Shaping a minibinder against the co-chaperonin GroES

The surface this binder covers on GroES, the co-chaperonin from Methylacidiphilum infernorum, runs along a largely hydrophobic strand near the end of the chain. The strand offers backbone groups for hydrogen bonding, and acidic side chains and lysines lie around it. The binder is a mostly helical protein of 84 residues.

Target sequence: MVEPKIRPLGERVLVKLIEEQEVRKGGIIIPDTAKEKPQEATVIAVGPGKLDENGKRIPIEVKKGDKVLISKYGGTEVKIDGESFQILREDDILAIIEG

Starting binder: SMQAEFNYVVDILRQLLRYIIAAPGPRPIRFKALVSPRQRRLVQKAVNEMLRAARRGEDLEAAARRIERRFRRELRRAVRLDHQ

This is the structural model for those sequences.
Amino acid sequence: MVEPKIRPLGERVLVKLIEEQEVRKGGIIIPDTAKEKPQEATVIAVGPGKLDENGKRIPIEVKKGDKVLISKYGGTEVKIDGESFQILREDDILAIIEG
Amino acid sequence: SMQAEFNYVVDILRQLLRYIIAAPGPRPIRFKALVSPRQRRLVQKAVNEMLRAARRGEDLEAAARRIERRFRRELRRAVRLDHQ
Repeated sequence: MVEPKIRPLGERVLVKLIEEQEVRKGGIIIPDTAKEKPQEATVIAVGPGKLDENGKRIPIEVKKGDKVLISKYGGTEVKIDGESFQILREDDILAIIEG
Repeated sequence: SMQAEFNYVVDILRQLLRYIIAAPGPRPIRFKALVSPRQRRLVQKAVNEMLRAARRGEDLEAAARRIERRFRRELRRAVRLDHQ
């Protein structure tokens, strides 16, 4: 994986989706089920955090290298040198997968 | 609104439970949603219970239904308290 030199602004996070293998049940692929499951991604870069009402930074709780679950509704695709990445807001990150 | 917030958090839990059903394993998952501290704790509790059910080899669809039902009751109370 090639890591682009991009610094997200504010509360944005750059991630790379982790490809998942097809899940077959009885030889049938069920696309609607796949669309409702959250996706796994690796955090590539994090922004400095958004400003609160007093102008103070609220730090982002994830860090580069974290494996995360992201909302099926979030993200803007960004292509860099033929590779696809996602720009997200921190709110689009549901959980960190530990271990 | 309180109803919209409730629906949003329930949807988050459903997504997490679906993830565990699709990839069952004894991997810890730490919830990191940007919701109230009470709601965050409830989601983490539900996720941990689902992971325990998976480790015990329970019927995951049945466990998810049971966990969501209890979660909805607890979340309704938590959302109300957050708006007092």

At the start, the binder's first helix lies across target Pro38, Leu69 and Leu94, while its short strand and adjoining loops follow the target from Leu94 to Glu98. All structures and binding outcomes here are computed, not measured. Each step changes the best binder so far, called the template, and is compared with it.

Q: As a quick check on R30D, in the binder's strand, is the prediction a gain, a loss or a wash?

A: A loss. Binder Arg30 forms a salt bridge with target Glu98 and a backbone hydrogen bond with target Ile96. The variant cannot be placed reliably, so the reason is an inference: aspartate would exchange attraction to the glutamate for repulsion. The template keeps Arg30.

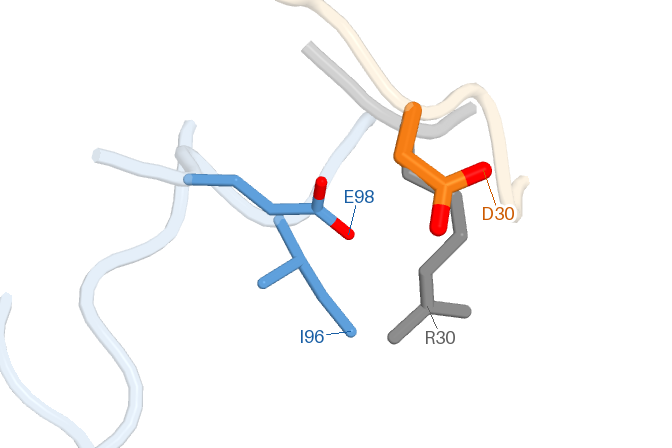
R30D is shown beside target Ile96 and Glu98, with the old side chain gray, the new one orange and the target's residues blue. Dashes in these pictures mark polar contacts in a single prediction; some don't hold up in repeat predictions, and the text doesn't count them.

Q: Is the K32V variant, changed just after the strand, expected to bind the target worse?

A: No, better. Binder Lys32 forms salt bridges with target Glu61 and Glu90. Valine gives these up, keeps the backbone hydrogen bond to target Leu94 and the contact with Ile96, and newly meets Ile93 and Ala95. A compact, branched hydrophobic residue probably suits this stretch better than a flexible charged one. K32V enters the template.

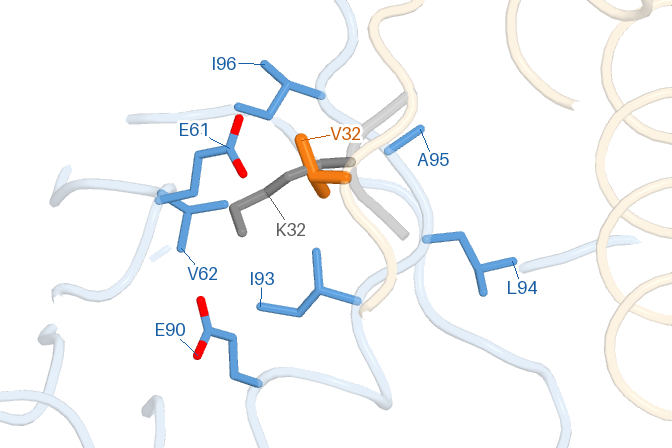
K32V is shown with target Glu61, Glu90 and Ile93 through Ile96.

Q: Is R18W in the first helix, together with P26L in the following loop, predicted to be harmful or helpful?

A: Neither, apparently. Binder Arg18 rests against target Glu36 and Lys37, whereas the tryptophan only grazes Lys37. Binder position 26 has no lasting target contact as proline or leucine. The separate effects of the changes are unknown, and the pair is not adopted.

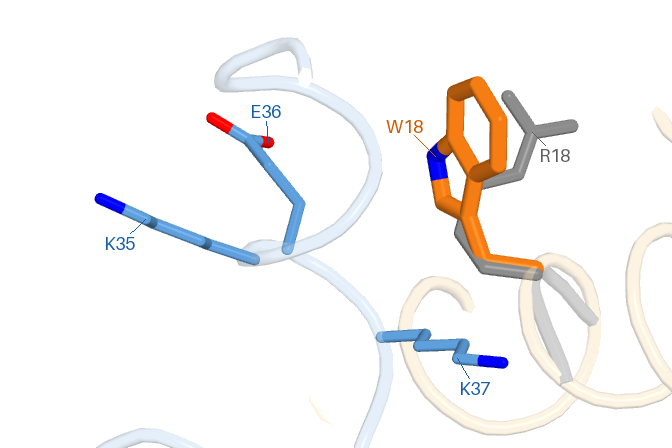
R18W is shown near target Lys35, Glu36 and Lys37.

Q: What does A33D, in the loop after the strand, do to the predicted strength of the complex?

A: It weakens it greatly. Binder Ala33 shares a backbone hydrogen bond with target Leu94, and no dependable arrangement emerges with aspartate. A carboxylate may be poorly accommodated between that hydrophobic leucine and the target's nearby acids. Ala33 stays.

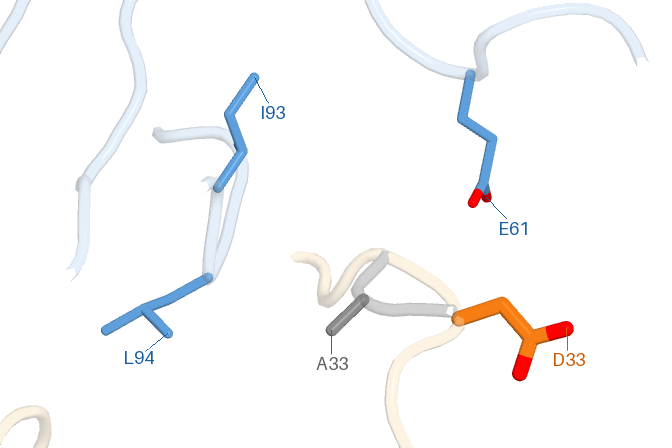
A33D is shown with target Glu61, Ile93 and Leu94.

Q: Does A33M, at the same position, compute as a gain, a loss or a wash?

A: A loss. Methionine reaches target Asp91, Ile93 and Leu94, but the backbone hydrogen bond that alanine makes to Leu94 is gone. Along with the aspartate result, this suggests that a small side chain lets the two backbones approach, and that extra side-chain contact is poor compensation. The template is unchanged.

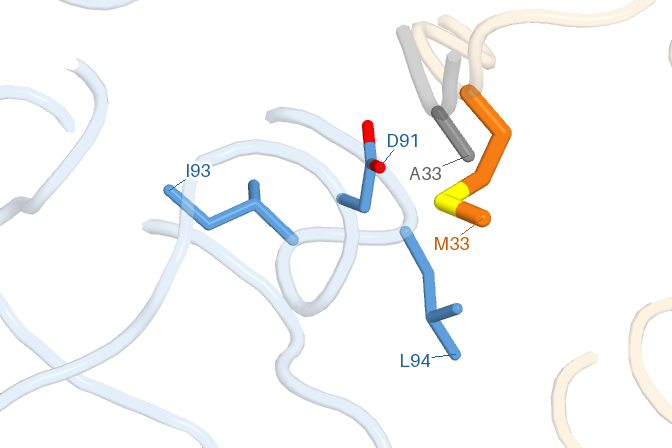
A33M is shown with target Asp91, Ile93 and Leu94.

Q: Is the Y19I variant, changed in the first helix, predicted to bind worse?

A: Yes, far worse. Binder Tyr19 lies against target Pro38, Leu69 and Ile97 and forms a hydrogen bond with target Glu40. The isoleucine variant has no trustworthy placement. Shorter and without a hydroxyl, isoleucine presumably can neither span that patch nor engage the glutamate. Tyr19 is retained.

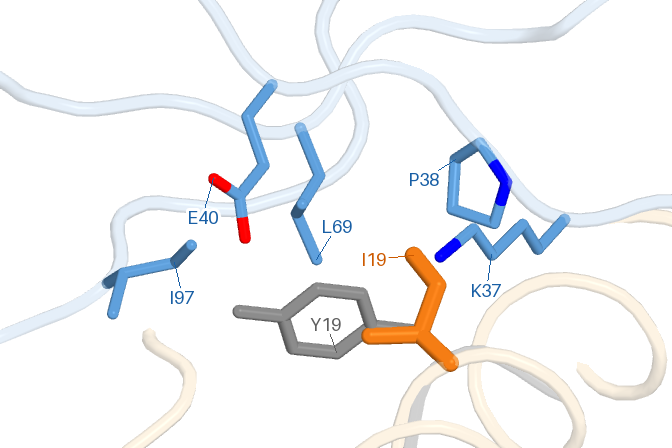
Y19I is shown with the variant laid onto the earlier design's pose, near target Pro38, Glu40, Leu69 and Ile97.

Q: In the prediction, is R18W combined with L34K, in the loop after the strand, harmful or helpful?

A: Helpful, apparently. Binder Lys34 keeps the leucine's contacts with target Glu90 and Asp91 and adds a salt bridge to Glu90. Binder Trp18 lies against target Thr33 and Glu36, where arginine meets Glu36 and Lys37. A positive charge beside the acidic pair is a plausible source of the gain, but neither change is tested alone, so the credit belongs to the combination. Both enter the template.

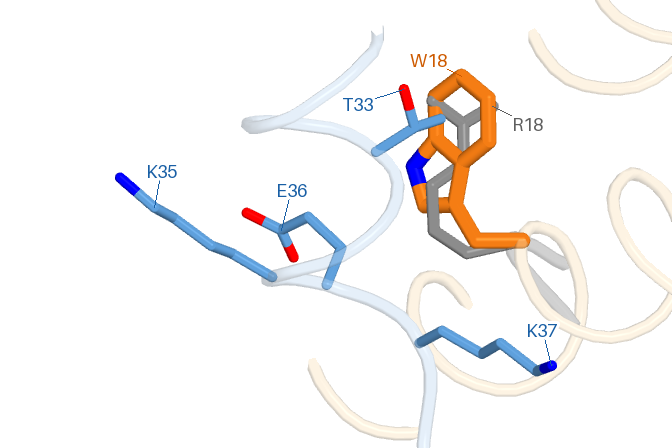
R18W is shown with target Thr33, Lys35, Glu36 and Lys37.

Q: What does F31V, in the binder's strand, do to the modelled strength of the complex?

A: It strengthens it greatly. Phenylalanine and valine both only brush target Leu94 and Ala95. Nearby, binder Arg30 and Val32 lose their interactions with target Glu61, and binder Ala33 no longer presses against target Leu94. These contacts do not explain the gain, though valine's preference for strand geometry might contribute. F31V is carried forward.

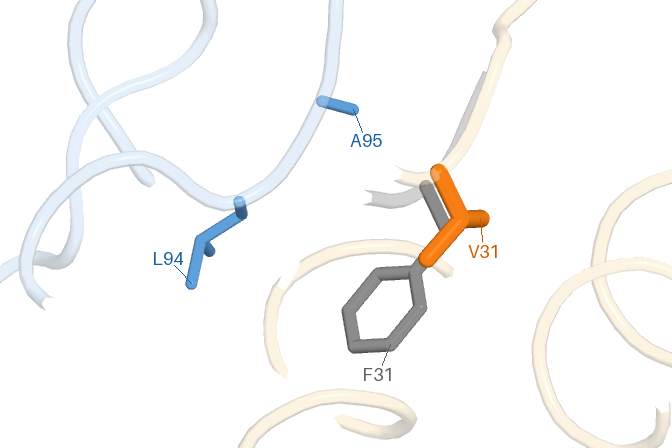
F31V is shown beside target Leu94 and Ala95.

Q: A quick check on L16Y, in the first helix: predicted gain, loss or wash?

A: A large loss. Binder Leu16 touches target Leu94. Tyrosine keeps that contact, reaches target Leu69 and forms a hydrogen bond to the Leu94 backbone. Binder Val32 also gains contacts, but binder Trp18 comes away from target Thr33 and Glu36. The larger ring may shift how the helix sits, at a cost exceeding the local additions. Leu16 stays.

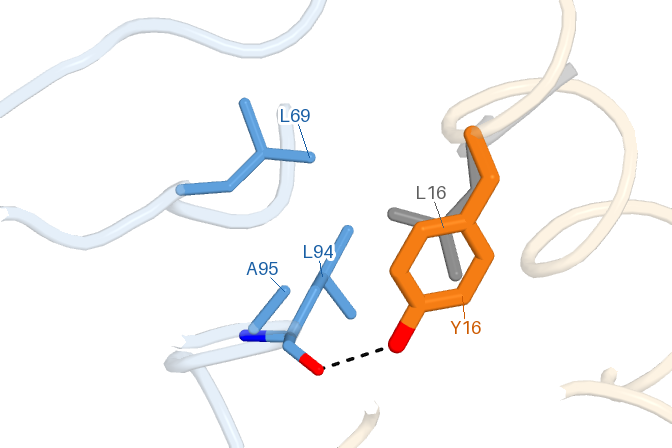
L16Y is shown with target Leu69, Leu94 and Ala95.

Q: Should the I12M variant, changed a turn earlier in that helix, be expected to bind worse?

A: No, about equally. Binder Ile12 sits against target Leu94, which methionine only skims, while binder Ala33 gains contact with the same leucine. A flexible hydrophobic residue of similar size seems acceptable here. The template keeps Ile12.

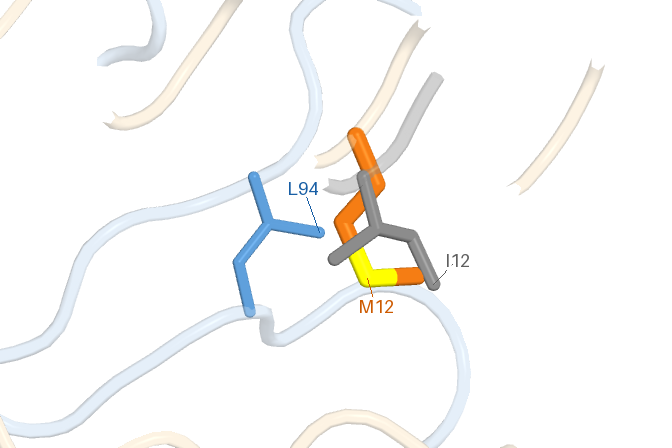
I12M is shown beside target Leu94.

Q: Is I21G, near the end of the first helix, computed to be harmful or helpful?

A: Neither, apparently. Binder Ile21 has only a glancing contact with target Lys25, and glycine an equally faint one with target Ile28. Binder Trp18 loses contact with target Thr33 and Glu36, and binder Tyr19 with target Pro38, without evident cost. Loss of those tryptophan contacts is therefore unlikely to explain the L16Y result by itself. Ile21 stays.

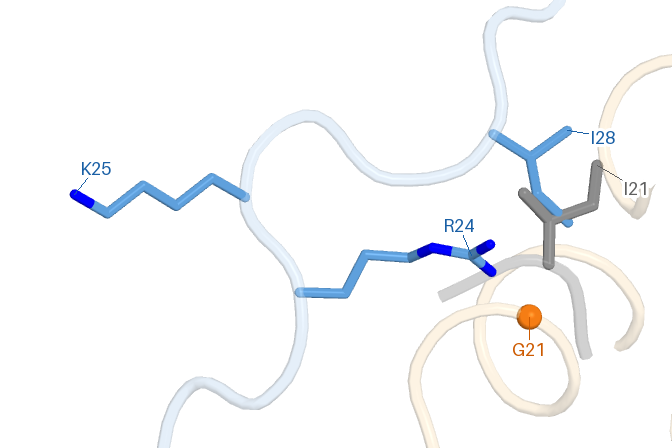
I21G is shown with target Arg24, Lys25 and Ile28.

Q: What does I12W, in the first helix, do to the expected strength of the complex?

A: It weakens it greatly. Tryptophan contacts target Leu94 just as isoleucine does, and binder Trp18 loses touch with target Glu36, which hardly accounts for so large a drop. Since methionine is tolerated here, the rigid, bulky ring may be difficult to fit between helix and target. The change is dropped.

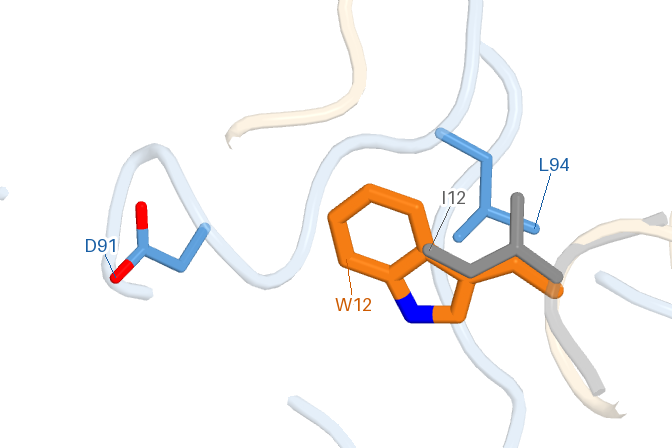
I12W is shown with target Asp91 and Leu94.

Q: Does the prediction make L81E, in the third helix, a gain, a loss or a wash?

A: A wash. Neither leucine nor glutamate stays in contact with the target from this position. That probably explains why even a switch from hydrophobic to charged has little effect. The template keeps Leu81.

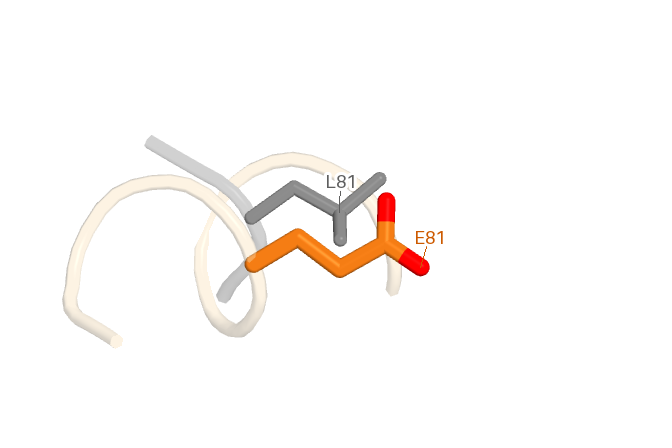
L81E is shown with the old binder laid onto the new pose and no target residue close enough to draw.

Q: Is the variant with L16W in the first helix and P28N just before the strand predicted to bind worse?

A: Yes, far worse. In the template, binder Leu16 meets target Leu94, while binder Pro28 rests on target Glu98 and shares a backbone hydrogen bond with it. The variant yields no reliable complex. Tryptophan may crowd the interface, as suspected for tyrosine, and asparagine may loosen a loop that proline stiffens, but their effects cannot be separated. Neither is kept.

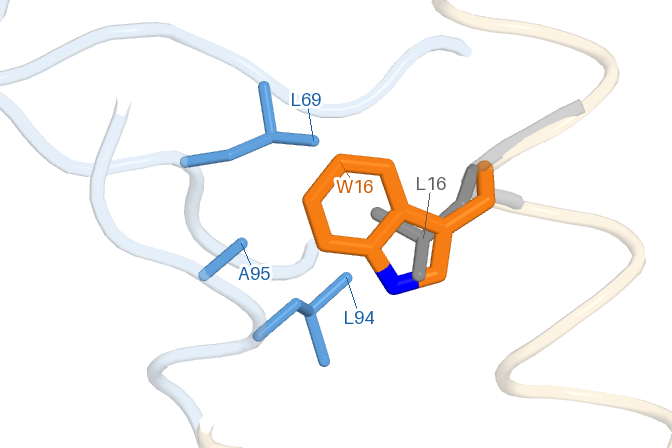
L16W is shown with target Leu69, Leu94 and Ala95.

Q: Is Y19V in the first helix, paired with I29W in the strand, modelled as harmful or helpful?

A: Harmful, apparently. Binder Val19 still touches target Pro38 and Leu69 but loses Ile97 and the hydrogen bond to Glu40. Binder Ile29 only grazes target Ala95 and Ile96, whereas tryptophan reaches Leu69 and Ile97. Among other shifts, binder Pro28 no longer rests against target Glu98. The new ring may partly fill the space tyrosine leaves without replacing its polar interaction, though neither change is isolated. The template stands.

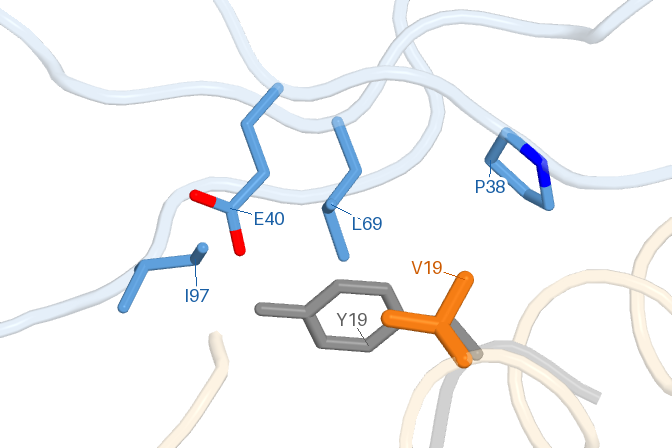
Y19V is shown with target Pro38, Glu40, Leu69 and Ile97.

Q: What does I21Y, late in the first helix, do to the computed strength of the complex?

A: Nothing notable. The isoleucine's faint contact with target Lys25 gives way to a backbone hydrogen bond with that residue, and binder Trp18 loses contact with target Thr33. A hydrogen bond at the rim, where water competes for it, may be worth little. The change is not adopted.

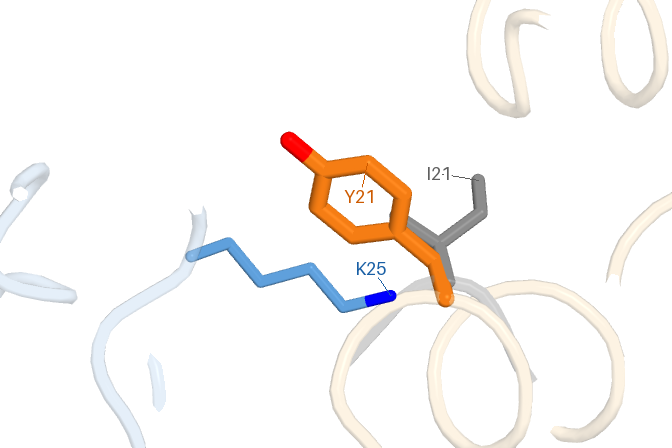
I21Y is shown beside target Lys25.

Q: A quick check on R27M, in the loop before the strand: expected gain, loss or wash?

A: A wash. Binder Arg27 lies against target Ile97, with its positive charge close to target Lys67. Methionine removes that pairing of like charges, keeps Ile97 and adds target Gly99, while binder Trp18 loses target Thr33. The repulsion may be mild to begin with, since long, exposed side chains can move apart. Arg27 stays.

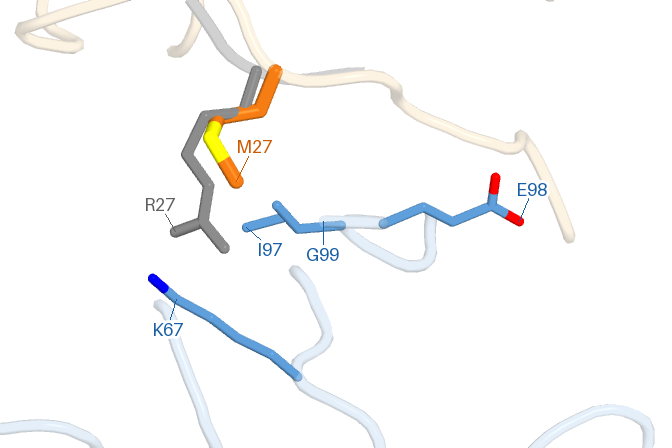
R27M is shown with target Lys67, Ile97, Glu98 and Gly99.

Q: Is the I21V variant, changed in the first helix, predicted to bind the target worse?

A: No, about equally. Valine gives up the isoleucine's slight touch on target Lys25. Elsewhere, binder Arg14 gains a salt bridge with target Glu36, while binder Asp11 brings a like charge near that glutamate. With glycine, tyrosine and valine all tolerated, the side chain at binder position 21 seems to matter little. The template is unchanged.

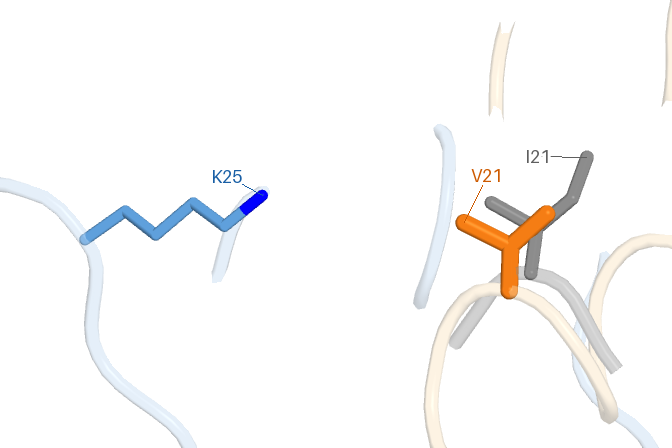
I21V is shown beside target Lys25.

Q: Is D11A, in the first helix, expected to be harmful or helpful?

A: Neither, apparently. Binder Asp11 leans on target Tyr73, whereas alanine makes no persistent contact, and binder Trp18 also loses touch with target Glu36. The aspartate's contact appears to be peripheral and dispensable. The template keeps Asp11.

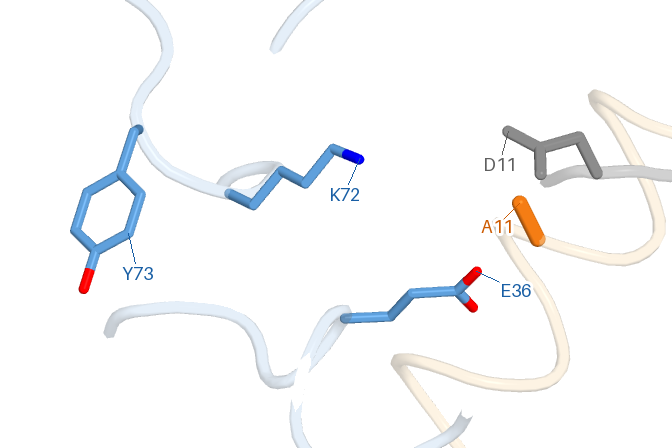
D11A is shown with target Glu36, Lys72 and Tyr73.

The best design of the series carries R18W, F31V, K32V and L34K. It is predicted to bind far better than the start, and its interface is modelled with confidence.

Final binder: SMQAEFNYVVDILRQLLWYIIAAPGPRPIRVVAKVSPRQRRLVQKAVNEMLRAARRGEDLEAAARRIERRFRRELRRAVRLDHQ

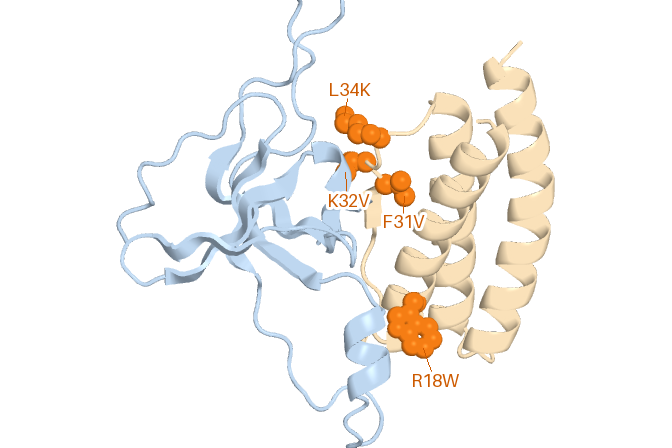
The whole final complex is shown with the target pale blue, the binder pale orange and the side chains that differ from the start as orange spheres.

Against this target, the predictions favor a binder that pairs its backbone with the strand from target Leu94 to Glu98, here through binder Pro28, Arg30, Val32 and Ala33. They prefer compact side chains along the latter part of that stretch, with valine at binder positions 31 and 32 and alanine at 33. Positive residues meet the surrounding acids: binder Arg30 pairs with target Glu98, binder Lys34 with target Glu61 and Glu90, and binder Arg40, which is never varied, with target Glu61. Salt bridges are not always preferred, as valine's advantage over lysine at binder position 32 shows.

On the first helix, the predictions favor tyrosine at position 19, covering target Pro38, Leu69 and Ile97 while bonding to Glu40, and medium-sized hydrophobic residues at binder positions 12 and 16 over target Leu94. Binder Gln15, also never varied, bonds to the backbone of target Lys72. Binder Trp18 lies over target Thr33, Glu36 and Lys37, although a benefit appears only in combination with binder Lys34. Binder positions 11, 21, 27 and 81 tolerate the replacements tried. What the predictions disfavor is aspartate at binder positions 30 or 33, a larger residue at 33, bulky aromatic rings at 12 or 16, and a short aliphatic side chain in place of Tyr19.